The stretch of target surface that this binder covers is strongly basic. Arginines crowd a pair of helices, and beside them runs a strand edge whose backbone is free to pair with a partner. The target is a BON domain-containing protein from Terriglobales, and the binder is a nanobody, a single antibody domain that makes contact mainly through three loops, CDR1, CDR2 and CDR3. The structures are computed models, and the binding outcomes are likewise estimates from predicted interfaces; nothing here has been measured. Residues are numbered sequentially along each chain as shown, not by an antibody scheme.

Target sequence: MAAPDNTKTNQRDRMSSEPTADQQKENKSDRELARQIRRAIVQDKSLSTYAHNVKIIAQGGMVTLKGPVKSDQEKQTIESKAAEVAGSPDKIKSELQVSDKSSNQ

Starting nanobody: QVQLQESGGGLVQAGGSLRLSCAASGSSFRIDLMGWYRQAPGKQRELLASIFDDGDTYYADSVKDRFTISRDNAKNTVYLQINSLKPEDTAVYYCNSVVDPRGGTLEAYWGQGTQVTVSS

Folding the sequences together gives this model.
Amino acid sequence: MAAPDNTKTNQRDRMSSEPTADQQKENKSDRELARQIRRAIVQDKSLSTYAHNVKIIAQGGMVTLKGPVKSDQEKQTIESKAAEVAGSPDKIKSELQVSDKSSNQ
Amino acid sequence: QVQLQESGGGLVQAGGSLRLSCAASGSSFRIDLMGWYRQAPGKQRELLASIFDDGDTYYADSVKDRFTISRDNAKNTVYLQINSLKPEDTAVYYCNSVVDPRGGTLEAYWGQGTQVTVSS
């Protein structure tokens, strides 16, 4: 009975500050996730240019959205786009605020 | 952080051309996307063109055949060639840069703008 999983034993020796191969794959996925969300927002003509200022943080497949937006409708649109790209609303942490800056504009 | 400096604006006659430049400077980080926007008096700011880190471009329909975006990655500079200018192109033109400092965090920065005035 061959044990093809000997790699698990060797993973304990990788306590260095360098990311493991699995951590590097996760970072590339997070970069691509954030990039795809940004692209979707910028290309949506229904969103105001305020939406183009949203900060997007993708980490471990979870997405945090930060920043002021123009309206509740704009907030919901951005959240929906992010959820579509991430694959689930459960992956979205929204910190978007319909702000007093919107009322001052 | 990132600082953006626009240049190349000015007064030009209808039918003329301008080349706008935007140089990004600051701490070392990856630029995900750069773009050009404009805002005329009393109007909302509108996206004109974007160029992504893979070289893909986007143009608003209103400018698609007259404007060309390009970038020089060695200089962290984006250009907007604006041809066949019309009086309705008069506006303040803004540079935008979206950067990813590390790990999938995207944040946008804006320049102060450069005025383009097209006389008939």

In the starting model, acidic side chains do much of the work. In CDR2, binder Asp53 forms a salt bridge with target Arg35, Asp54 with Arg35 and Arg39, and Asp56 with Arg39. In CDR3, Asp100 pairs with target Arg31 and Glu107 with Lys55. Leu106 packs against target Ala34 and Arg38, while its backbone and that of Gly104 hydrogen-bond to the backbones of Ile56 and Ala58 on the strand. Framework residues Tyr37 and Trp110 reach target His52 and Asn53. This design is the first incumbent, the running best against which each mutant is judged.

The first mutant carries three CDR3 substitutions, G103L/L106Y/A108S. Predicted affinity decreases. Tyr106 keeps the backbone pairing with target Ile56 and the packing on Ala34, and its side chain gains a hydrogen bond to the backbone of Arg31, but the packing on Arg38 is gone. Leu103 and Ser108 make only marginal contact, as their predecessors did. A plausible reason is that the bulkier, more polar Tyr106 fits less well where leucine sat, though the three changes are not separated.

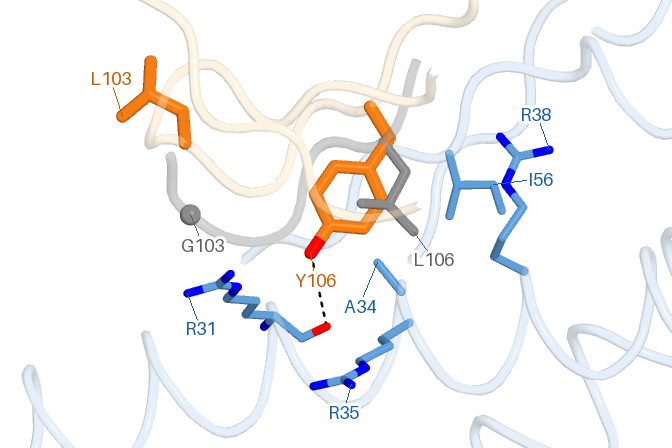
Close-up of L106Y and G103L, with the old side chains in gray, the new ones in orange and target residues Arg31, Ala34, Arg35, Arg38 and Ile56 in blue. Only one of the repeated predictions is pictured each time, with dashes for its possible hydrogen bonds; a bond that most other predictions lack is treated as absent in the text.

Next comes D32E/D54F/G103R, one substitution in each CDR. The mutant is expected to reduce affinity sharply, and the model no longer settles on a reliable docked arrangement, so its new contacts can't be read. In the incumbent, Asp54 bridges target Arg35 and Arg39, while Asp32 and Gly103 touch the target only lightly. Trading an acid for phenylalanine and adding an arginine both make the binder less negative, which probably suits a basic surface poorly.

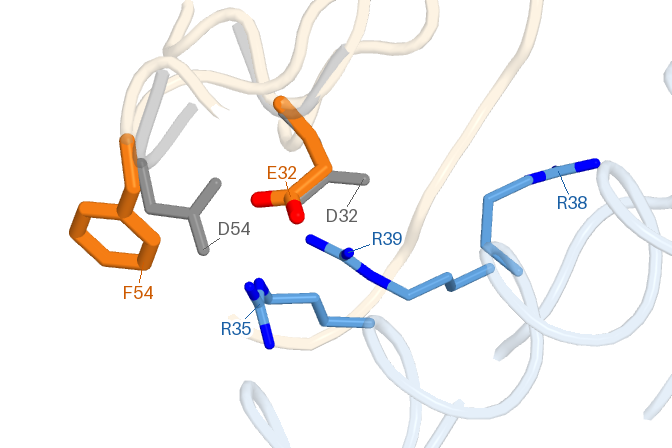
Close-up of D54F and D32E, laid onto the earlier design's pose, with target residues Arg35, Arg38 and Arg39.

F52Y/P101I pairs a CDR2 substitution with one in CDR3. This mutant is expected to enhance affinity, and it becomes the incumbent. Tyr52 packs on target Arg39 just as Phe52 did, and residue 101 has no steady target contact before or after. Framework Arg45 even loses its packing on Thr49. Tyrosine's added hydroxyl may suit these polar surroundings, but the contacts don't account for the gain.

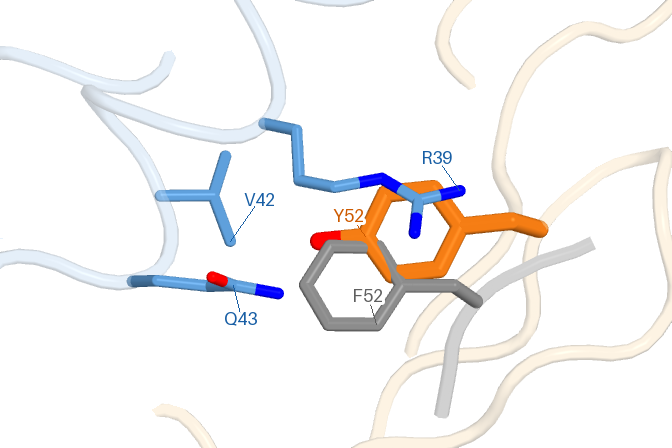
Close-up of F52Y, with target residues Arg39, Val42 and Gln43.

The D53Q/L106I mutant alters CDR2 and CDR3 together. A large predicted loss follows, and the incumbent stays. No dependable pose emerges, so only the old contacts are informative: Asp53's salt bridge with target Arg35, and Leu106's packing on Ala34 and Arg38. Glutamine is polar but uncharged, so it cannot replace that salt bridge. Whether isoleucine's different shape also hurts can't be told from this pair.

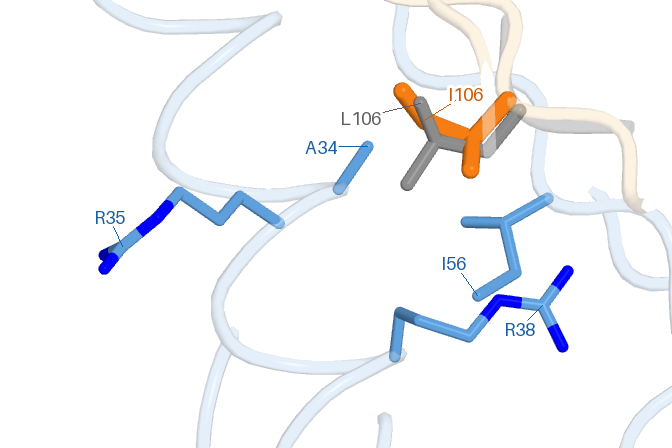
Close-up of L106I, with target residues Ala34, Arg35, Arg38 and Ile56.

D32Y/Y58D/G103D again places one substitution in each CDR. Predicted affinity increases, and this mutant takes over as the incumbent. Asp32 only grazed target Arg35 and Arg38; Tyr32 packs on both, and its side chain hydrogen-bonds to the backbone of Arg35. Asp58 lies lightly against Gln43 where Tyr58 had brushed Lys45, and Asp103 stays in light contact with Asp30, Arg31 and Ala58. The aromatic ring at 32 offers a broad face to the arginines, and the two new acids add negative charge near a basic surface; either could contribute.

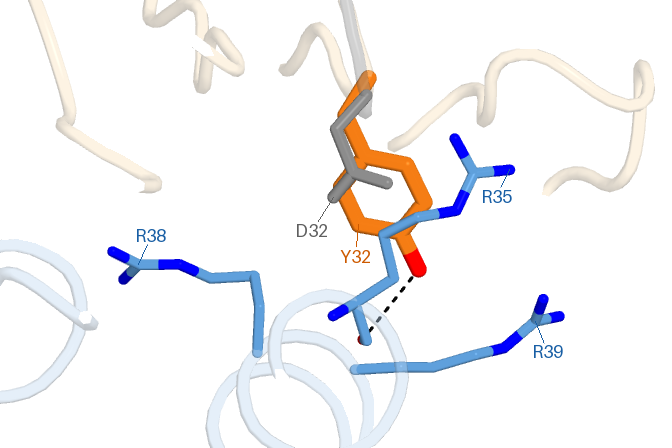
Close-up of D32Y, with target residues Arg35, Arg38 and Arg39.

With D53N/D58K in CDR2 and G104S in CDR3, the next mutant shows a predicted loss. Asn53 no longer holds a salt bridge and merely grazes target Arg35, while Lys58 stays lightly against Gln43. Ser104 keeps the backbone bond to Ala58, adds one from its side chain to the same backbone, and packs on Asp30. Asp100 also gains a salt bridge with Arg35. These additions evidently don't compensate, perhaps because two acids have been lost and one replaced by a positive charge.

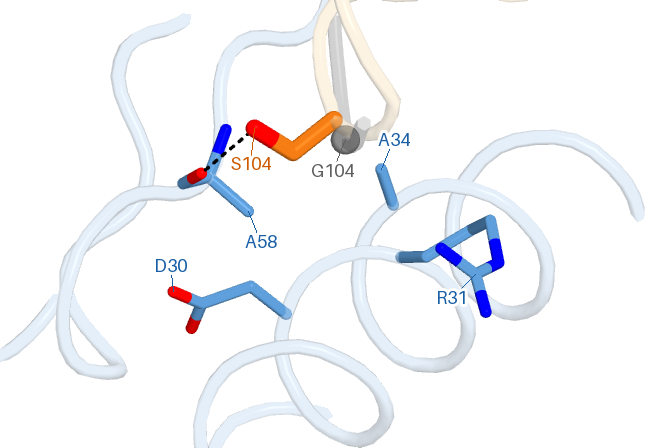
Close-up of G104S, with target residues Asp30, Arg31, Ala34 and Ala58.

Y52R/T105D puts a basic residue in CDR2 and an acidic one in CDR3. Predicted affinity decreases steeply, and the docked arrangement becomes unreliable. Tyr52 had packed on target Arg39, and Thr105 had lightly touched Lys55, Ile56 and Ile57. Arginine at 52 would set like charge near Arg39, a likely source of trouble, though Asp105 may share the blame.

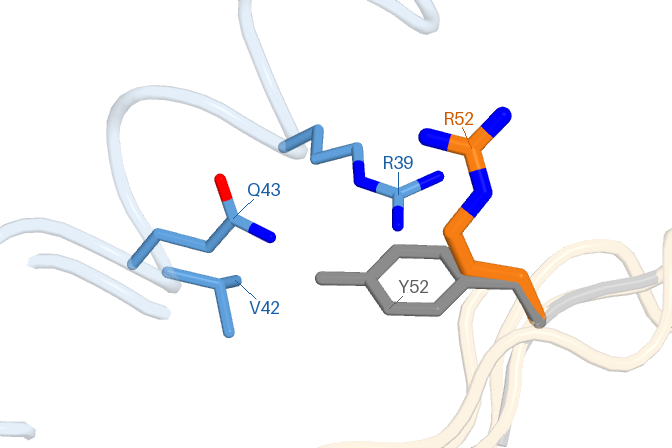
Close-up of Y52R, laid onto the earlier design's pose, with target residues Arg39, Val42 and Gln43.

L33S/V99I changes one CDR1 residue and one CDR3 residue. A predicted gain results, and the mutant becomes the incumbent. Leu33 had packed on target Val42; Ser33 has no steady contact, and residue 99 has none in either version. Elsewhere, Tyr52 gains a hydrogen bond to Arg39, Asp53 a salt bridge with Arg31, and Asp58 one with Arg39. In exchange, Asp54 loses its bridge to Arg39, and Tyr32 loses its hydrogen bond and its packing on Arg38, keeping that on Arg35. The improved charge pairing may explain the gain, but the contacts don't show how these two substitutions bring it about.

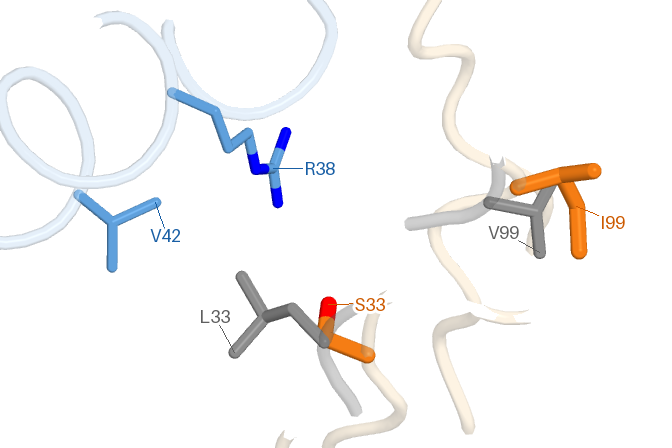
Close-up of L33S and V99I, with target residues Arg38 and Val42.

D100N/E107A removes two acids from CDR3. The predicted loss is large, and the nanobody docks in a different pose. Asn100 has no steady contact where Asp100 had bridged target Arg31, and Ala107 only skims Lys101 where Glu107 had packed on and bridged Lys55. Losing two negative charges is a reasonable explanation, though the contributions of the two positions remain mixed.

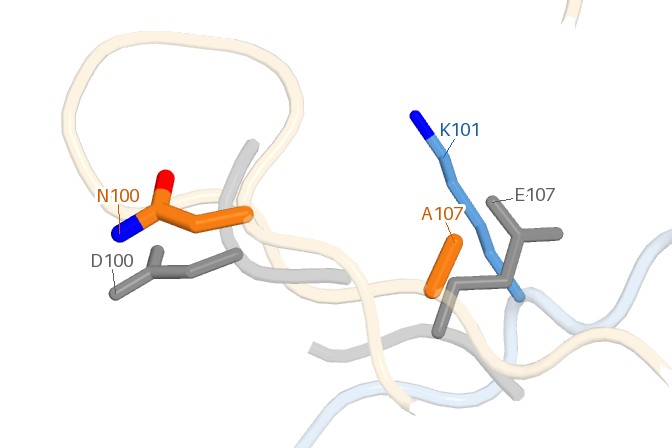
Close-up of E107A and D100N, with the old binder laid onto the new pose and target residue Lys101.

In D56S/D103G/T105P, one substitution falls in CDR2 and two in CDR3. This mutant is expected to reduce affinity by a wide margin, with no trustworthy pose to inspect. The incumbent's Asp56 bridges target Arg39, Asp103 packs on Arg31, and Thr105 makes slight contact with the strand. Two acids facing arginines disappear, which probably matters, although proline's rigidity at 105 could also disturb the loop.

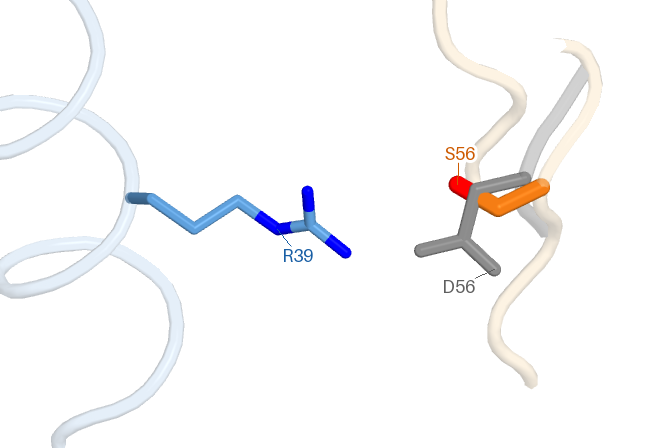
Close-up of D56S, laid onto the earlier design's pose, with target residue Arg39.

Y32T/G104F/L106A spans CDR1 and CDR3. Predicted affinity decreases heavily. Thr32 has no steady contact, so the packing on target Arg35 vanishes. Ala106 keeps its backbone pairing with Ile56 and gains a backbone hydrogen bond to Arg38, but loses leucine's packing on Ala34, Arg35 and Arg38. Phe104 keeps the backbone bond to Ala58 and packs on Gln59. Asp53 and Asp100 both lose their salt bridges with Arg31. Two smaller side chains leave less surface to pack, a likely part of the loss.

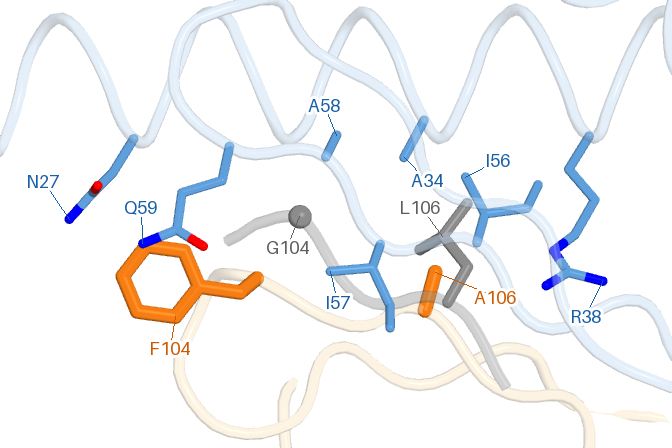
Close-up of L106A and G104F, with the old binder laid onto the new pose and target residues Asn27, Ala34, Arg38, Ile56, Ile57, Ala58 and Gln59.

The Y32L/D58N/D103G mutant touches all three CDRs. It brings a severe predicted loss. Leu32 packs on target Arg31 instead of Arg35, Asn58 only brushes Gln43 after Asp58's bridge to Arg39, and Gly103 retains just faint contacts. Asp54 regains a salt bridge with Arg39, but Asp53 loses the one with Arg31. The removal of two acids offers a simple reason, with the lost aromatic ring at 32 a possible contributor.

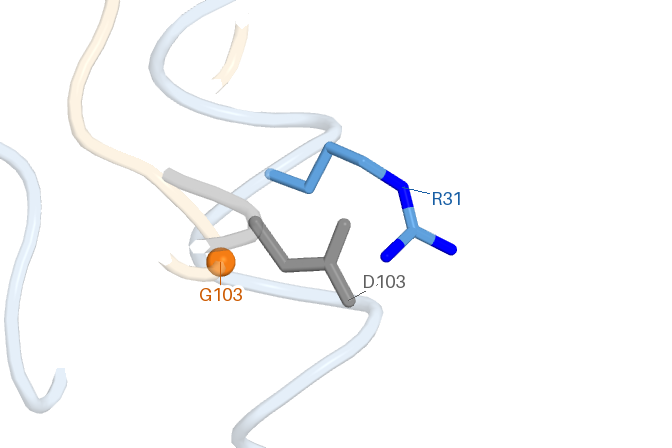
Close-up of D103G, with target residue Arg31.

V98W/L106F enlarges two CDR3 side chains. A marked drop in affinity is predicted, and the pose shifts. Trp98 packs on target Arg38 and also Val42, yet Phe106 keeps only the Arg38 packing, losing Ala34, Arg35 and the backbone pairing with Ile56. The added bulk may be hard to accommodate, but which ring matters more is unresolved.

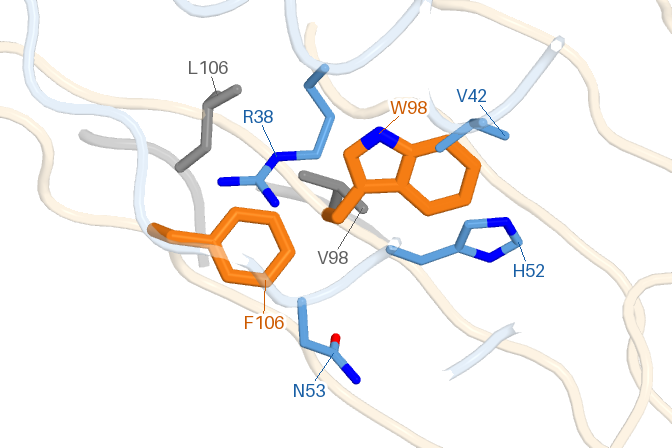
Close-up of L106F and V98W, with the old binder laid onto the new pose and target residues Arg38, Val42, His52 and Asn53.

Y32F/T105N makes a small change in CDR1 and another in CDR3. Even so, the mutant is expected to reduce affinity greatly. Phe32 packs on target Arg31, Ala34 and Arg35, more than Tyr32 did, and Asn105 packs on Ile57. Against that, Tyr52 loses its hydrogen bond to Arg39 and Leu106 its packing on Arg38. Phenylalanine lacks tyrosine's polar hydroxyl, but these contacts don't fully explain so large a fall.

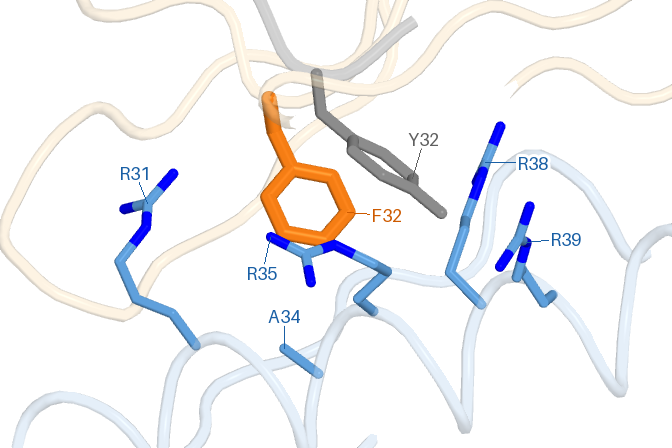
Close-up of Y32F, with target residues Arg31, Ala34, Arg35, Arg38 and Arg39.

D53L/T105V puts a hydrophobic residue in CDR2 and another in CDR3. Predicted affinity again decreases by a large amount. Leu53 barely reaches target Arg35, where Asp53 had bridged both Arg31 and Arg35. Val105 packs on Ile57, but Asp100's bridge to Arg31 and Tyr52's hydrogen bond to Arg39 are lost. An uncharged leucine cannot pair with arginine, which probably outweighs the new packing.

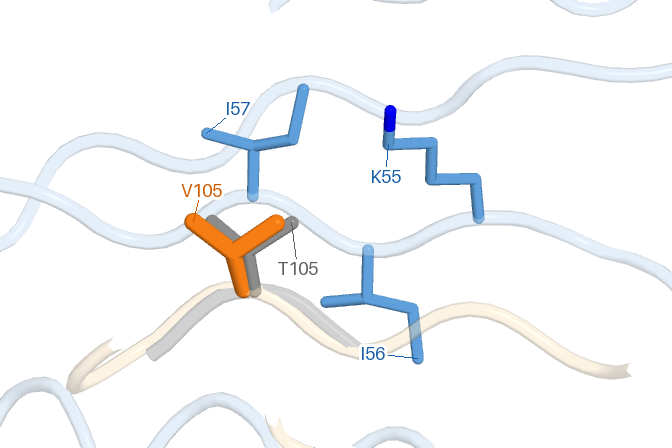
Close-up of T105V, with target residues Lys55, Ile56 and Ile57.

D100E/G104S makes two modest CDR3 substitutions. Predicted affinity is essentially unchanged, so the incumbent remains. Glu100 keeps the salt bridge with target Arg31 and adds one with Arg35, while Ser104 keeps the backbone bond to Ala58 and adds a side-chain bond to that backbone. Asp53, however, loses its bridge to Arg31. Glutamate preserves the negative charge at 100, which fits the steady result.

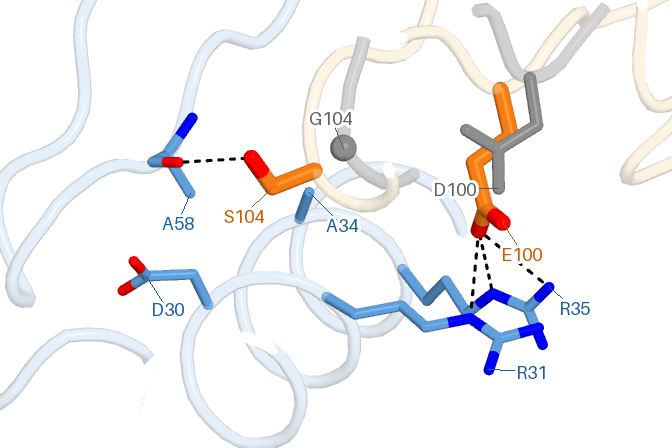
Close-up of G104S and D100E, with target residues Asp30, Arg31, Ala34, Arg35 and Ala58.

Y32D/D100E/D103G combines a CDR1 substitution with two in CDR3. There is a predicted loss. Asp32 forms a salt bridge with target Arg35 in place of tyrosine's packing, and Glu100 still bridges Arg31. Gly103, though, gives up the packing on Arg31, and the bridges from Asp53 to Arg31 and from Asp58 to Arg39 disappear, while Asp54 gains one with Arg39. The acid gained at 32 is offset by the one removed at 103, so the total charge is no better, and tyrosine's ring is gone.

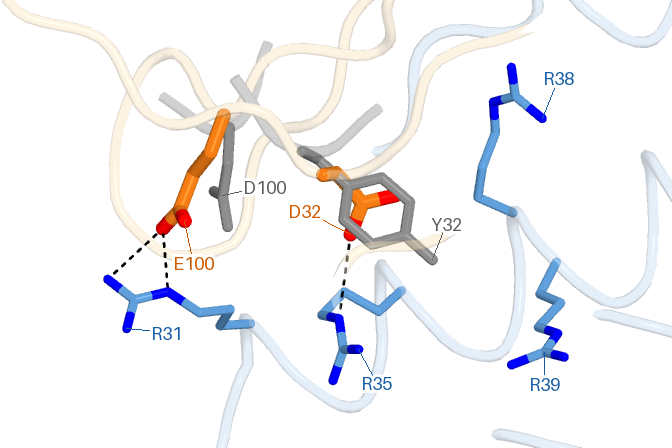
Close-up of Y32D and D100E, with target residues Arg31, Arg35, Arg38 and Arg39.

D56W/D100L/D103Q replaces three acids, one in CDR2 and two in CDR3. Predicted affinity falls drastically, and the model gives no firm pose. In the incumbent, Asp56 bridges target Arg39, Asp100 bridges Arg31, and Asp103 packs on Arg31. Stripping three negative charges from a binder facing arginines is the likeliest explanation.

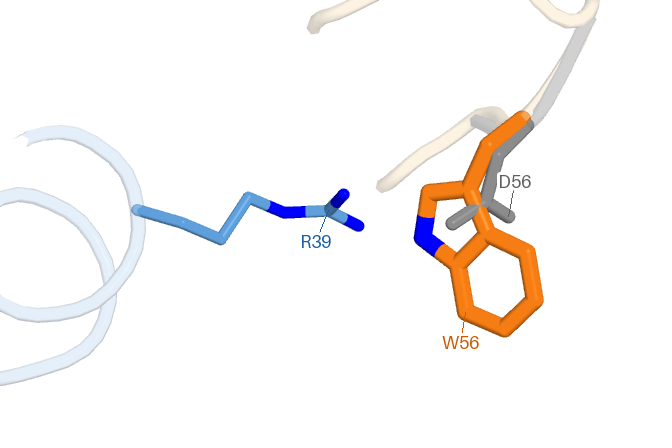
Close-up of D56W, laid onto the earlier design's pose, with target residue Arg39.

The best design overall is therefore the L33S/V99I mutant, which also carries F52Y/P101I and D32Y/Y58D/G103D from earlier rounds. Relative to the starting nanobody, its predicted gain in affinity is large, and its modelled interface is confident.

Final nanobody: QVQLQESGGGLVQAGGSLRLSCAASGSSFRIYSMGWYRQAPGKQRELLASIYDDGDTDYADSVKDRFTISRDNAKNTVYLQINSLKPEDTAVYYCNSVIDIRDGTLEAYWGQGTQVTVSS

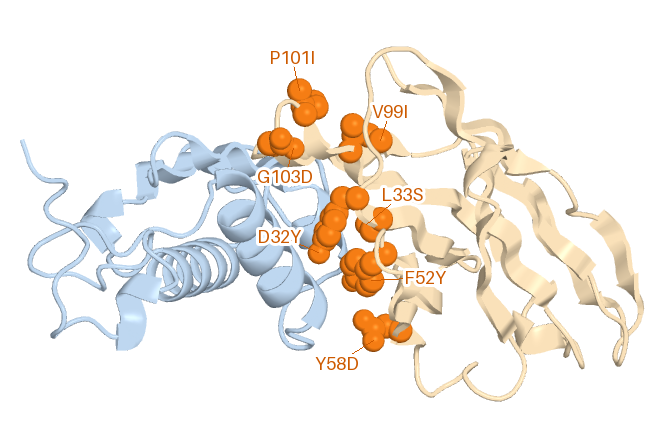
The whole final complex, with the target in pale blue, the binder in pale orange and the side chains that differ from the start shown as orange spheres.

What this target wants, according to the predictions, is negative charge set against its arginines. Binder positions 53, 56, 58, 100 and 103 favor acids: every mutant that removes one of them from the incumbent is predicted to do worse, though always alongside other changes. At 100, glutamate seems an acceptable stand-in for aspartate. Glu107, facing target Lys55, likely belongs with this group, but it is tested only once, together with D100N.

Position 32 favors tyrosine, which packs on target Arg35; threonine, leucine, phenylalanine and aspartate all appear in weaker predicted mutants. Position 52 also favors tyrosine, near Arg39, and arginine there looks unwise. Position 106 favors leucine, whose side chain packs among Ala34, Arg35 and Arg38 while its backbone pairs with Ile56; tyrosine, isoleucine, alanine and phenylalanine all coincide with losses. Gly104 supplies another strand pairing, and serine may be tolerated there, while phenylalanine is doubtful. Thr105 is best left alone for now, since all four replacements accompany large losses, none tested by itself.

The main things to avoid are added positive charge, neutral replacements for the acids, and extra bulk in CDR3 around 98 and 106. New contacts alone are a poor guide, as several mutants gain some and still fall behind. Because no substitution is tested singly, these preferences are best treated as starting points for single-change comparisons and, eventually, measurement.